# Designing a minibinder against an Aeromonas lysozyme inhibitor

The target is a C-type lysozyme inhibitor domain-containing protein from Aeromonas.

Target sequence: MNKAYMMAAGALTLGLLAGCNQGNTLSVTGGEPVSYQCEQGKRVQVRYFSLSDDSLNFIKLSLPDGKDYTLPQAISASGARYTDEHEAVWWNKGNEGFVELRDQDGEWQTAYDNCKQQ

Starting binder: SDELKNRAKNIKNIIEALNIDDPQLKKQLQKLIKALDESDDDEEIQEKLQELLAMLIYIIIQQ

Every structure here, and every gain, loss or tie, is computed rather than measured.

## A54L

What does leucine do at position 54 in the binder's third helix?

Prediction: The candidate is a far better predicted binder and becomes the baseline. Alanine only grazes target P72, whereas leucine packs against T70, P72 and D84. The longer hydrophobic side chain probably fills space that a methyl group leaves empty.

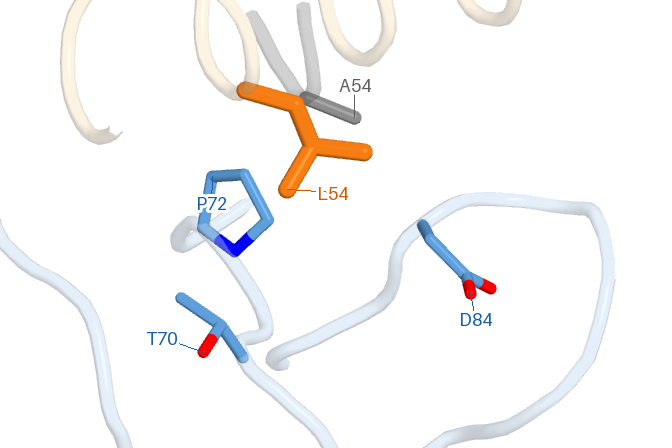
A54L beside target T70, P72 and D84, with the old side chain gray, the new one orange and target residues blue. Throughout, dashed lines are the polar contacts of just the one model drawn; some don't hold up in repeat predictions, and the text doesn't count them.

## L4M and N19R

What follows from L4M in the first helix and N19R in a loop?

Prediction: Binding is predicted to be far worse, so the baseline stays. Binder L4 rests on target I75, while N19 has no consistent contact. The candidate cannot be placed reliably on the target, and neither substitution can be singled out.

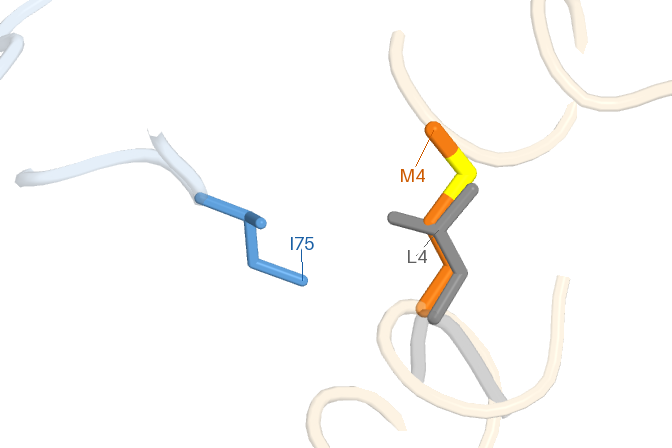
L4M near target I75, with the candidate laid onto the earlier pose.

## Q46E and L54I

How do these two third-helix substitutions fare?

Prediction: They make a poorer predicted binder and are dropped. Like the glutamine it replaces, binder E46 packs on target E85. It adds a salt bridge to R81 but puts negative charge beside E85. Binder I54 keeps target P72 and D84 but loses T70, which binder I57 picks up. Repulsion or isoleucine's different branching could be responsible.

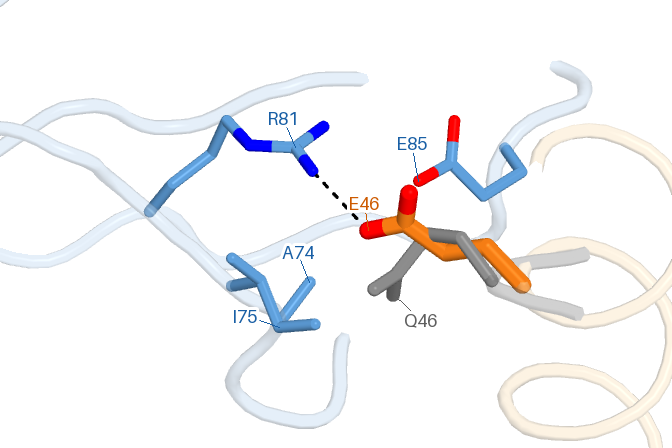
Q46E with target A74, I75, R81 and E85.

## E3W

What about tryptophan near the start of the first helix?

Prediction: This candidate is predicted to bind worse and is set aside. Binder W3 keeps the contact with target I75 and adds A74, but binder L4 and R7 stop packing on I75. The bulky ring may displace its neighbours.

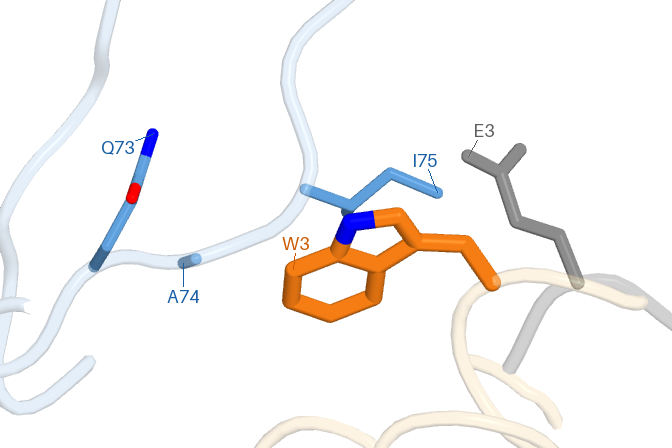
E3W with target Q73, A74 and I75.

## L53A

What happens when binder position 53, in the third helix, shrinks?

Prediction: The result is a better predicted binder and the new baseline. Alanine retains target P72 but gives up L56. Binder R7 also stops packing on target I75, and binder Q50 on D84. These losses do not explain the gain, though a smaller side chain may let the helix settle more comfortably.

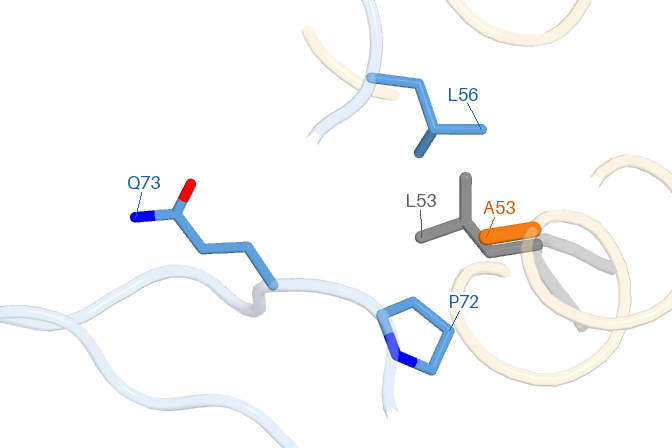
L53A with target L56, P72 and Q73.

## A17E

How does glutamate fare late in the first helix?

Prediction: Predicted binding is about the same, and the baseline stands. Alanine brushes target N24 and L26; glutamate packs on L26 but approaches the negatively charged D53. Added packing and repulsion may cancel.

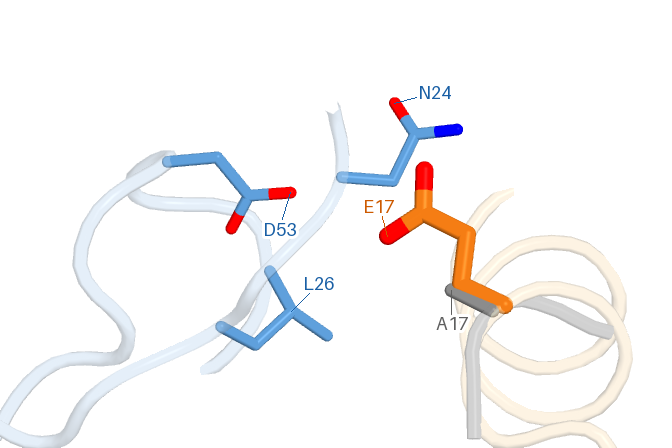
A17E with target N24, L26 and D53, the old binder laid onto the new pose.

## I14V

What does valine do midway along the first helix?

Prediction: It gives a poorer predicted binder and is not kept. Binder I14 packs against target L51, S55 and L56, whereas valine reaches only L51, and the pose shifts. Isoleucine's extra carbon seems to help span this largely hydrophobic patch.

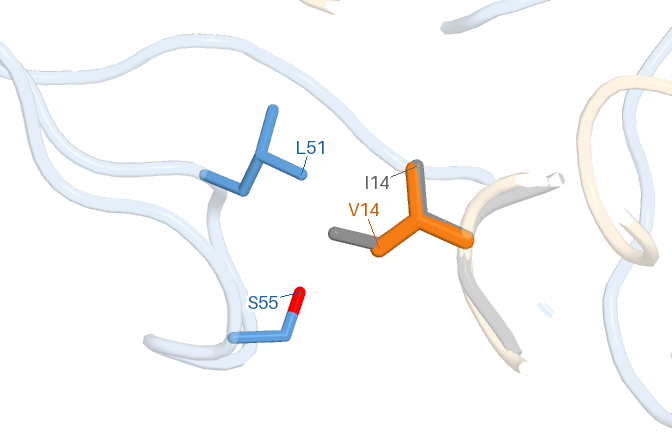
I14V with target L51 and S55, the old binder laid onto the new pose.

## E3D

What if the acid at binder position 3 is shorter?

Prediction: Little changes in predicted binding, so E3 remains. Both acids pack on target I75, suggesting that this contact does not need glutamate's length.

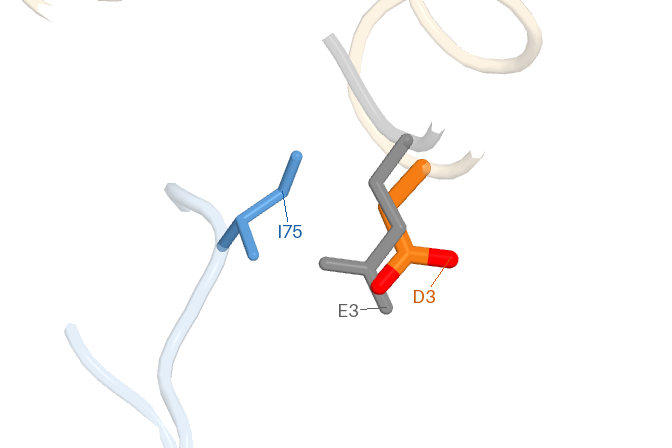
E3D beside target I75.

## I14T and Q50N

How does the binder respond to one substitution in each of these helices, the first and third?

Prediction: It is predicted to bind worse, and both are discarded. Binder T14 trades packing on target L51, S55 and L56 for packing on L26 and hydrogen bonds to D53 and S55. Binder Q50 hydrogen-bonds to the backbone of target P72 and T83; the shorter asparagine keeps only the T83 bond and packs on D84 and E85 instead of A74 and E85.

Other contacts rearrange, with binder L54 losing target T70. Lost hydrophobic cover and lost reach are both plausible causes.

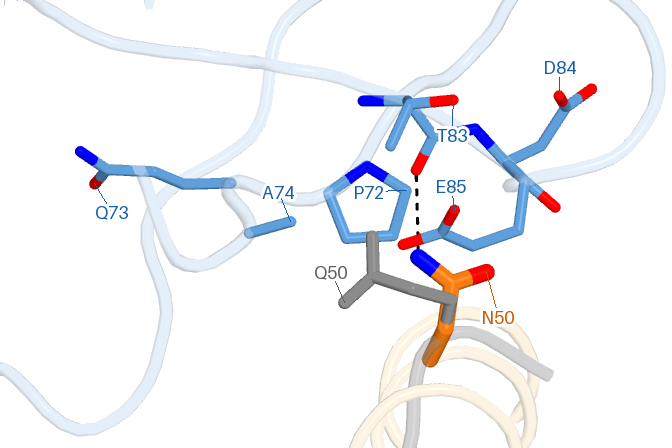
Q50N with target P72, Q73, A74, T83, D84 and E85.

## Q46L, L54F and I61L

What do three substitutions along the third helix do together?

Prediction: The candidate is a far poorer predicted binder, leaving the baseline in place. No reliable pose emerges. In the baseline, binder L54 packs on target T70 and P72, while binder Q46 and I61 make only glancing contacts. Phenylalanine might overfill the site, but its effect is not isolated.

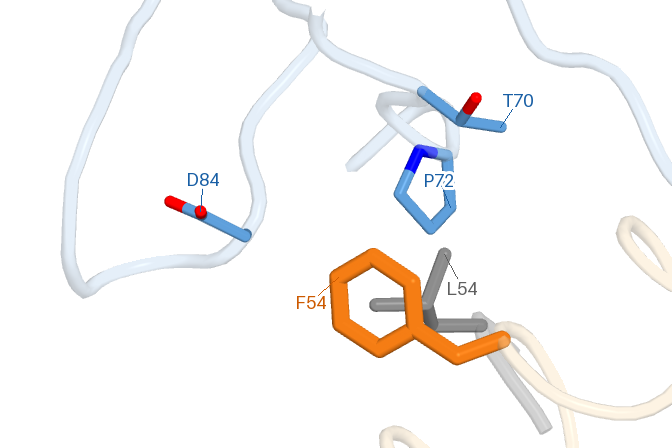
L54F with target T70, P72 and D84.

## I60L

Does branching matter near the end of the third helix?

Prediction: The candidate is predicted to bind about as well, and I60 stays. Either side chain packs on target L51, which appears to accept both hydrophobic shapes.

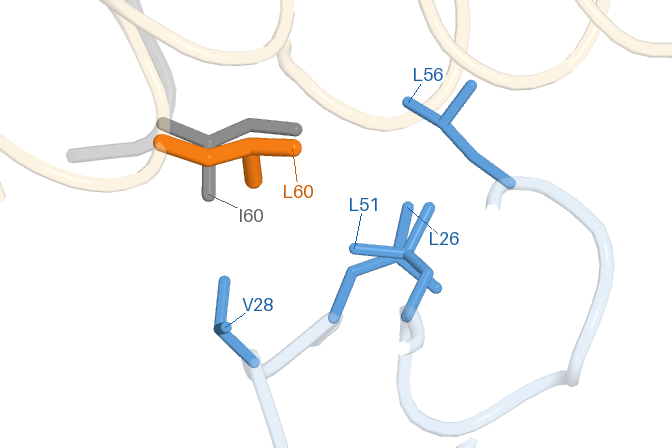
I60L with target L26, V28, L51 and L56.

## E3P, A17E and E51D

What comes of two first-helix substitutions and one in the third?

Prediction: Together they are predicted to bind better, and all enter the baseline. Binder D51 hydrogen-bonds to target H86, where E51 had no steady partner. Binder E47 also gains packing and a hydrogen bond with H86, and binder N10 bonds to the backbone of target S55.

Binder P3 only skims target I75, and binder E17 again packs on L26 near D53. A17E alone is neutral, so the other substitutions probably contribute, perhaps through H86, but their shares are unknown.

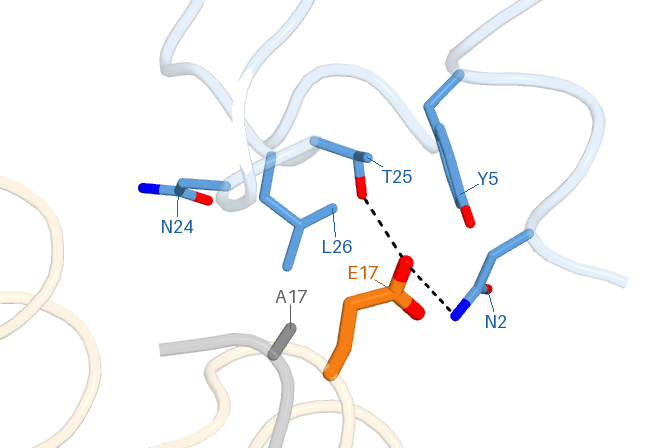
A17E with target N2, Y5, N24, T25 and L26.

## Q50H

How does histidine compare with glutamine at binder position 50?

Prediction: The candidate is predicted to bind far worse, so Q50 is retained. Glutamine bonds to the backbone of target P72 and T83 and packs on A74 and E85; histidine yields no dependable pose. Together with the asparagine candidate, this suggests that the site needs glutamine's reach and amide geometry.

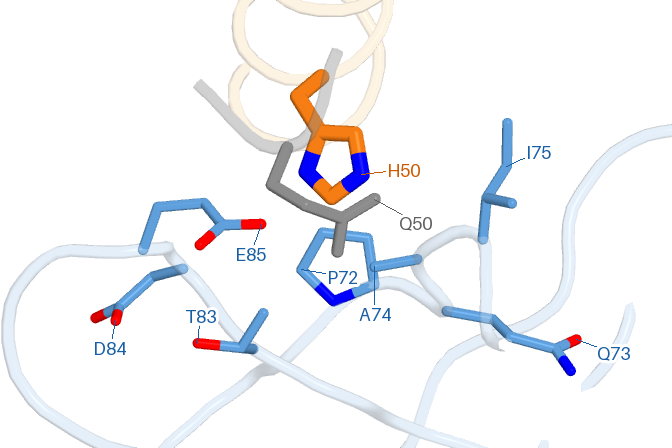
Q50H with target P72, Q73, A74, I75, T83, D84 and E85.

## R7Y

What does an aromatic ring do at position 7 of the first helix?

Prediction: Predicted binding is essentially level, and the baseline holds. Tyrosine preserves arginine's hydrogen bond to the backbone of target Q73 and its packing on I75, and adds L56. Binder Q46 swaps a bond to target E85 for one to the I75 backbone. Positive charge seems dispensable at position 7.

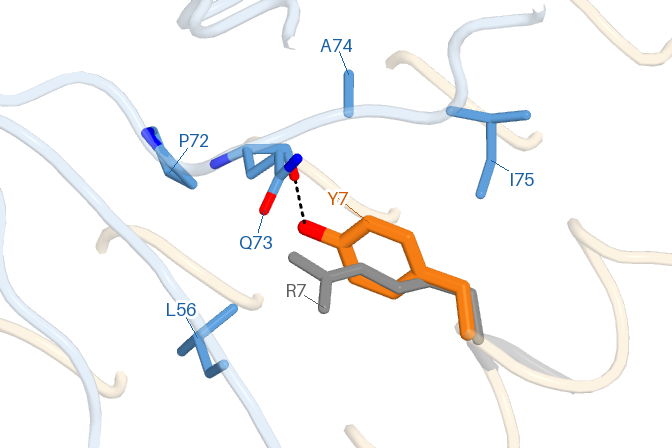
R7Y with target L56, P72, Q73, A74 and I75, the old binder laid onto the new pose.

## R7Q and Y58P

What about glutamine at position 7 with proline late in the third helix?

Prediction: This pair makes a better predicted binder and joins the baseline. Binder Q7 has only faint contact with target Q73 and I75, and binder P58 loses tyrosine's packing on T70. Binder N10 loses its bond, and I14 its packing, to target S55.

In return, binder Q46 packs on target A74 and bonds to the I75 backbone, binder Q50 packs on D84, and binder E17 no longer sits near target D53. The same Q46 and Q50 gains accompany the neutral R7Y, so the contacts do not clearly explain the improvement. Proline usually disrupts helices, and neither substitution is tested alone.

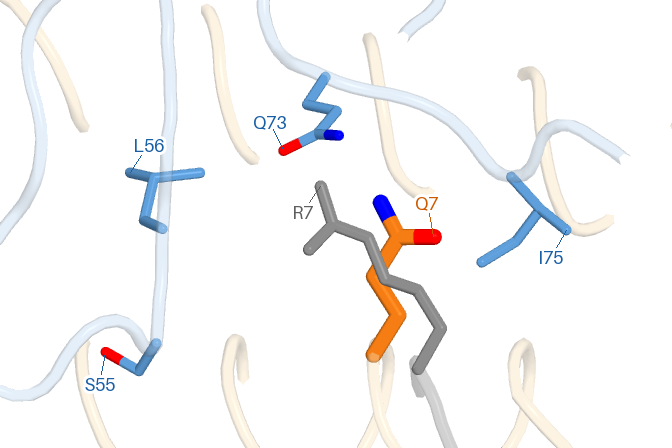
R7Q with target S55, L56, Q73 and I75.

## E47I

How does a hydrophobic residue fare at position 47 of the third helix?

Prediction: The candidate is a comparable predicted binder and is not adopted. Isoleucine keeps target E85 but loses H86, and binder Q50 stops packing on D84. Removing an acid near E85 may offset those losses.

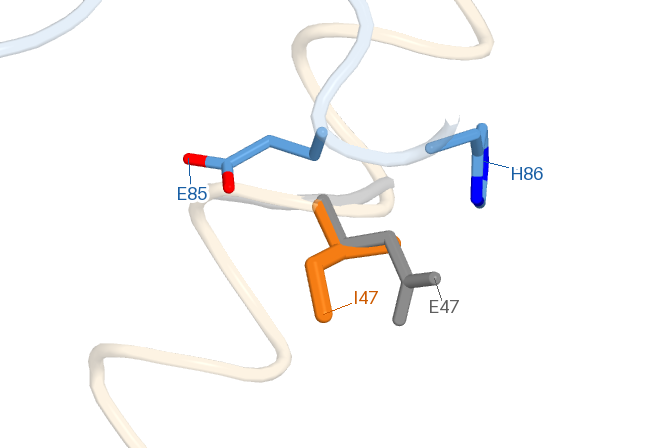
E47I with target E85 and H86.

## N10R

What does arginine do at position 10 of the first helix?

Prediction: There is no appreciable change in predicted binding, so N10 stays. Both residues pack on target S55, and the added charge finds no partner.

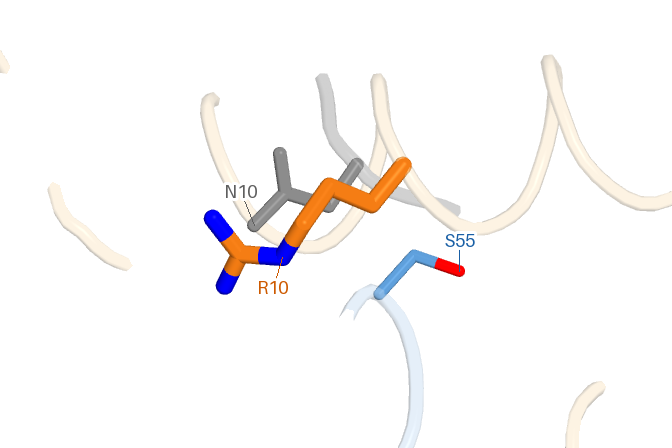
N10R beside target S55.

## What this target wants from a binder

The best design carries E3P, R7Q, A17E, E51D, L53A, A54L and Y58P. It is predicted to bind far better than the starting design, with a confidently modelled interface.

Final binder: SDPLKNQAKNIKNIIEELNIDDPQLKKQLQKLIKALDESDDDEEIQEKLQDLALMLIPIIIQQ

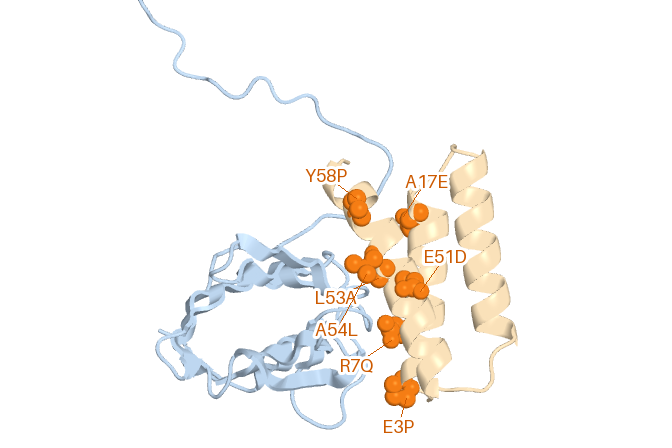
The final complex, with the target pale blue, the binder pale orange and side chains that differ from the start as orange spheres.

The predictions favor a third helix with leucine at 54 against target T70, P72 and D84, a small alanine at 53 beside P72, and glutamine at 50 bonding to the P72 and T83 backbone. Binder I57 and I61 extend the hydrophobic contact to target F58, and either isoleucine or leucine at 60 covers L51. Binder Q46 bonds to the target I75 backbone and binder D51 to H86, though their separate value is untested.

In the first helix, the predictions favor isoleucine at 14 against target L51 and L56, with binder P3 and L4 resting on I75. Binder positions 7, 10 and 17 tolerate quite different side chains, as does 47 in the third helix.

They disfavor tryptophan at binder position 3, valine at 14 and histidine at 50. Threonine at 14, asparagine at 50, isoleucine or phenylalanine at 54, and an acid at 46 near target E85 also warrant caution, although each appears only alongside other substitutions.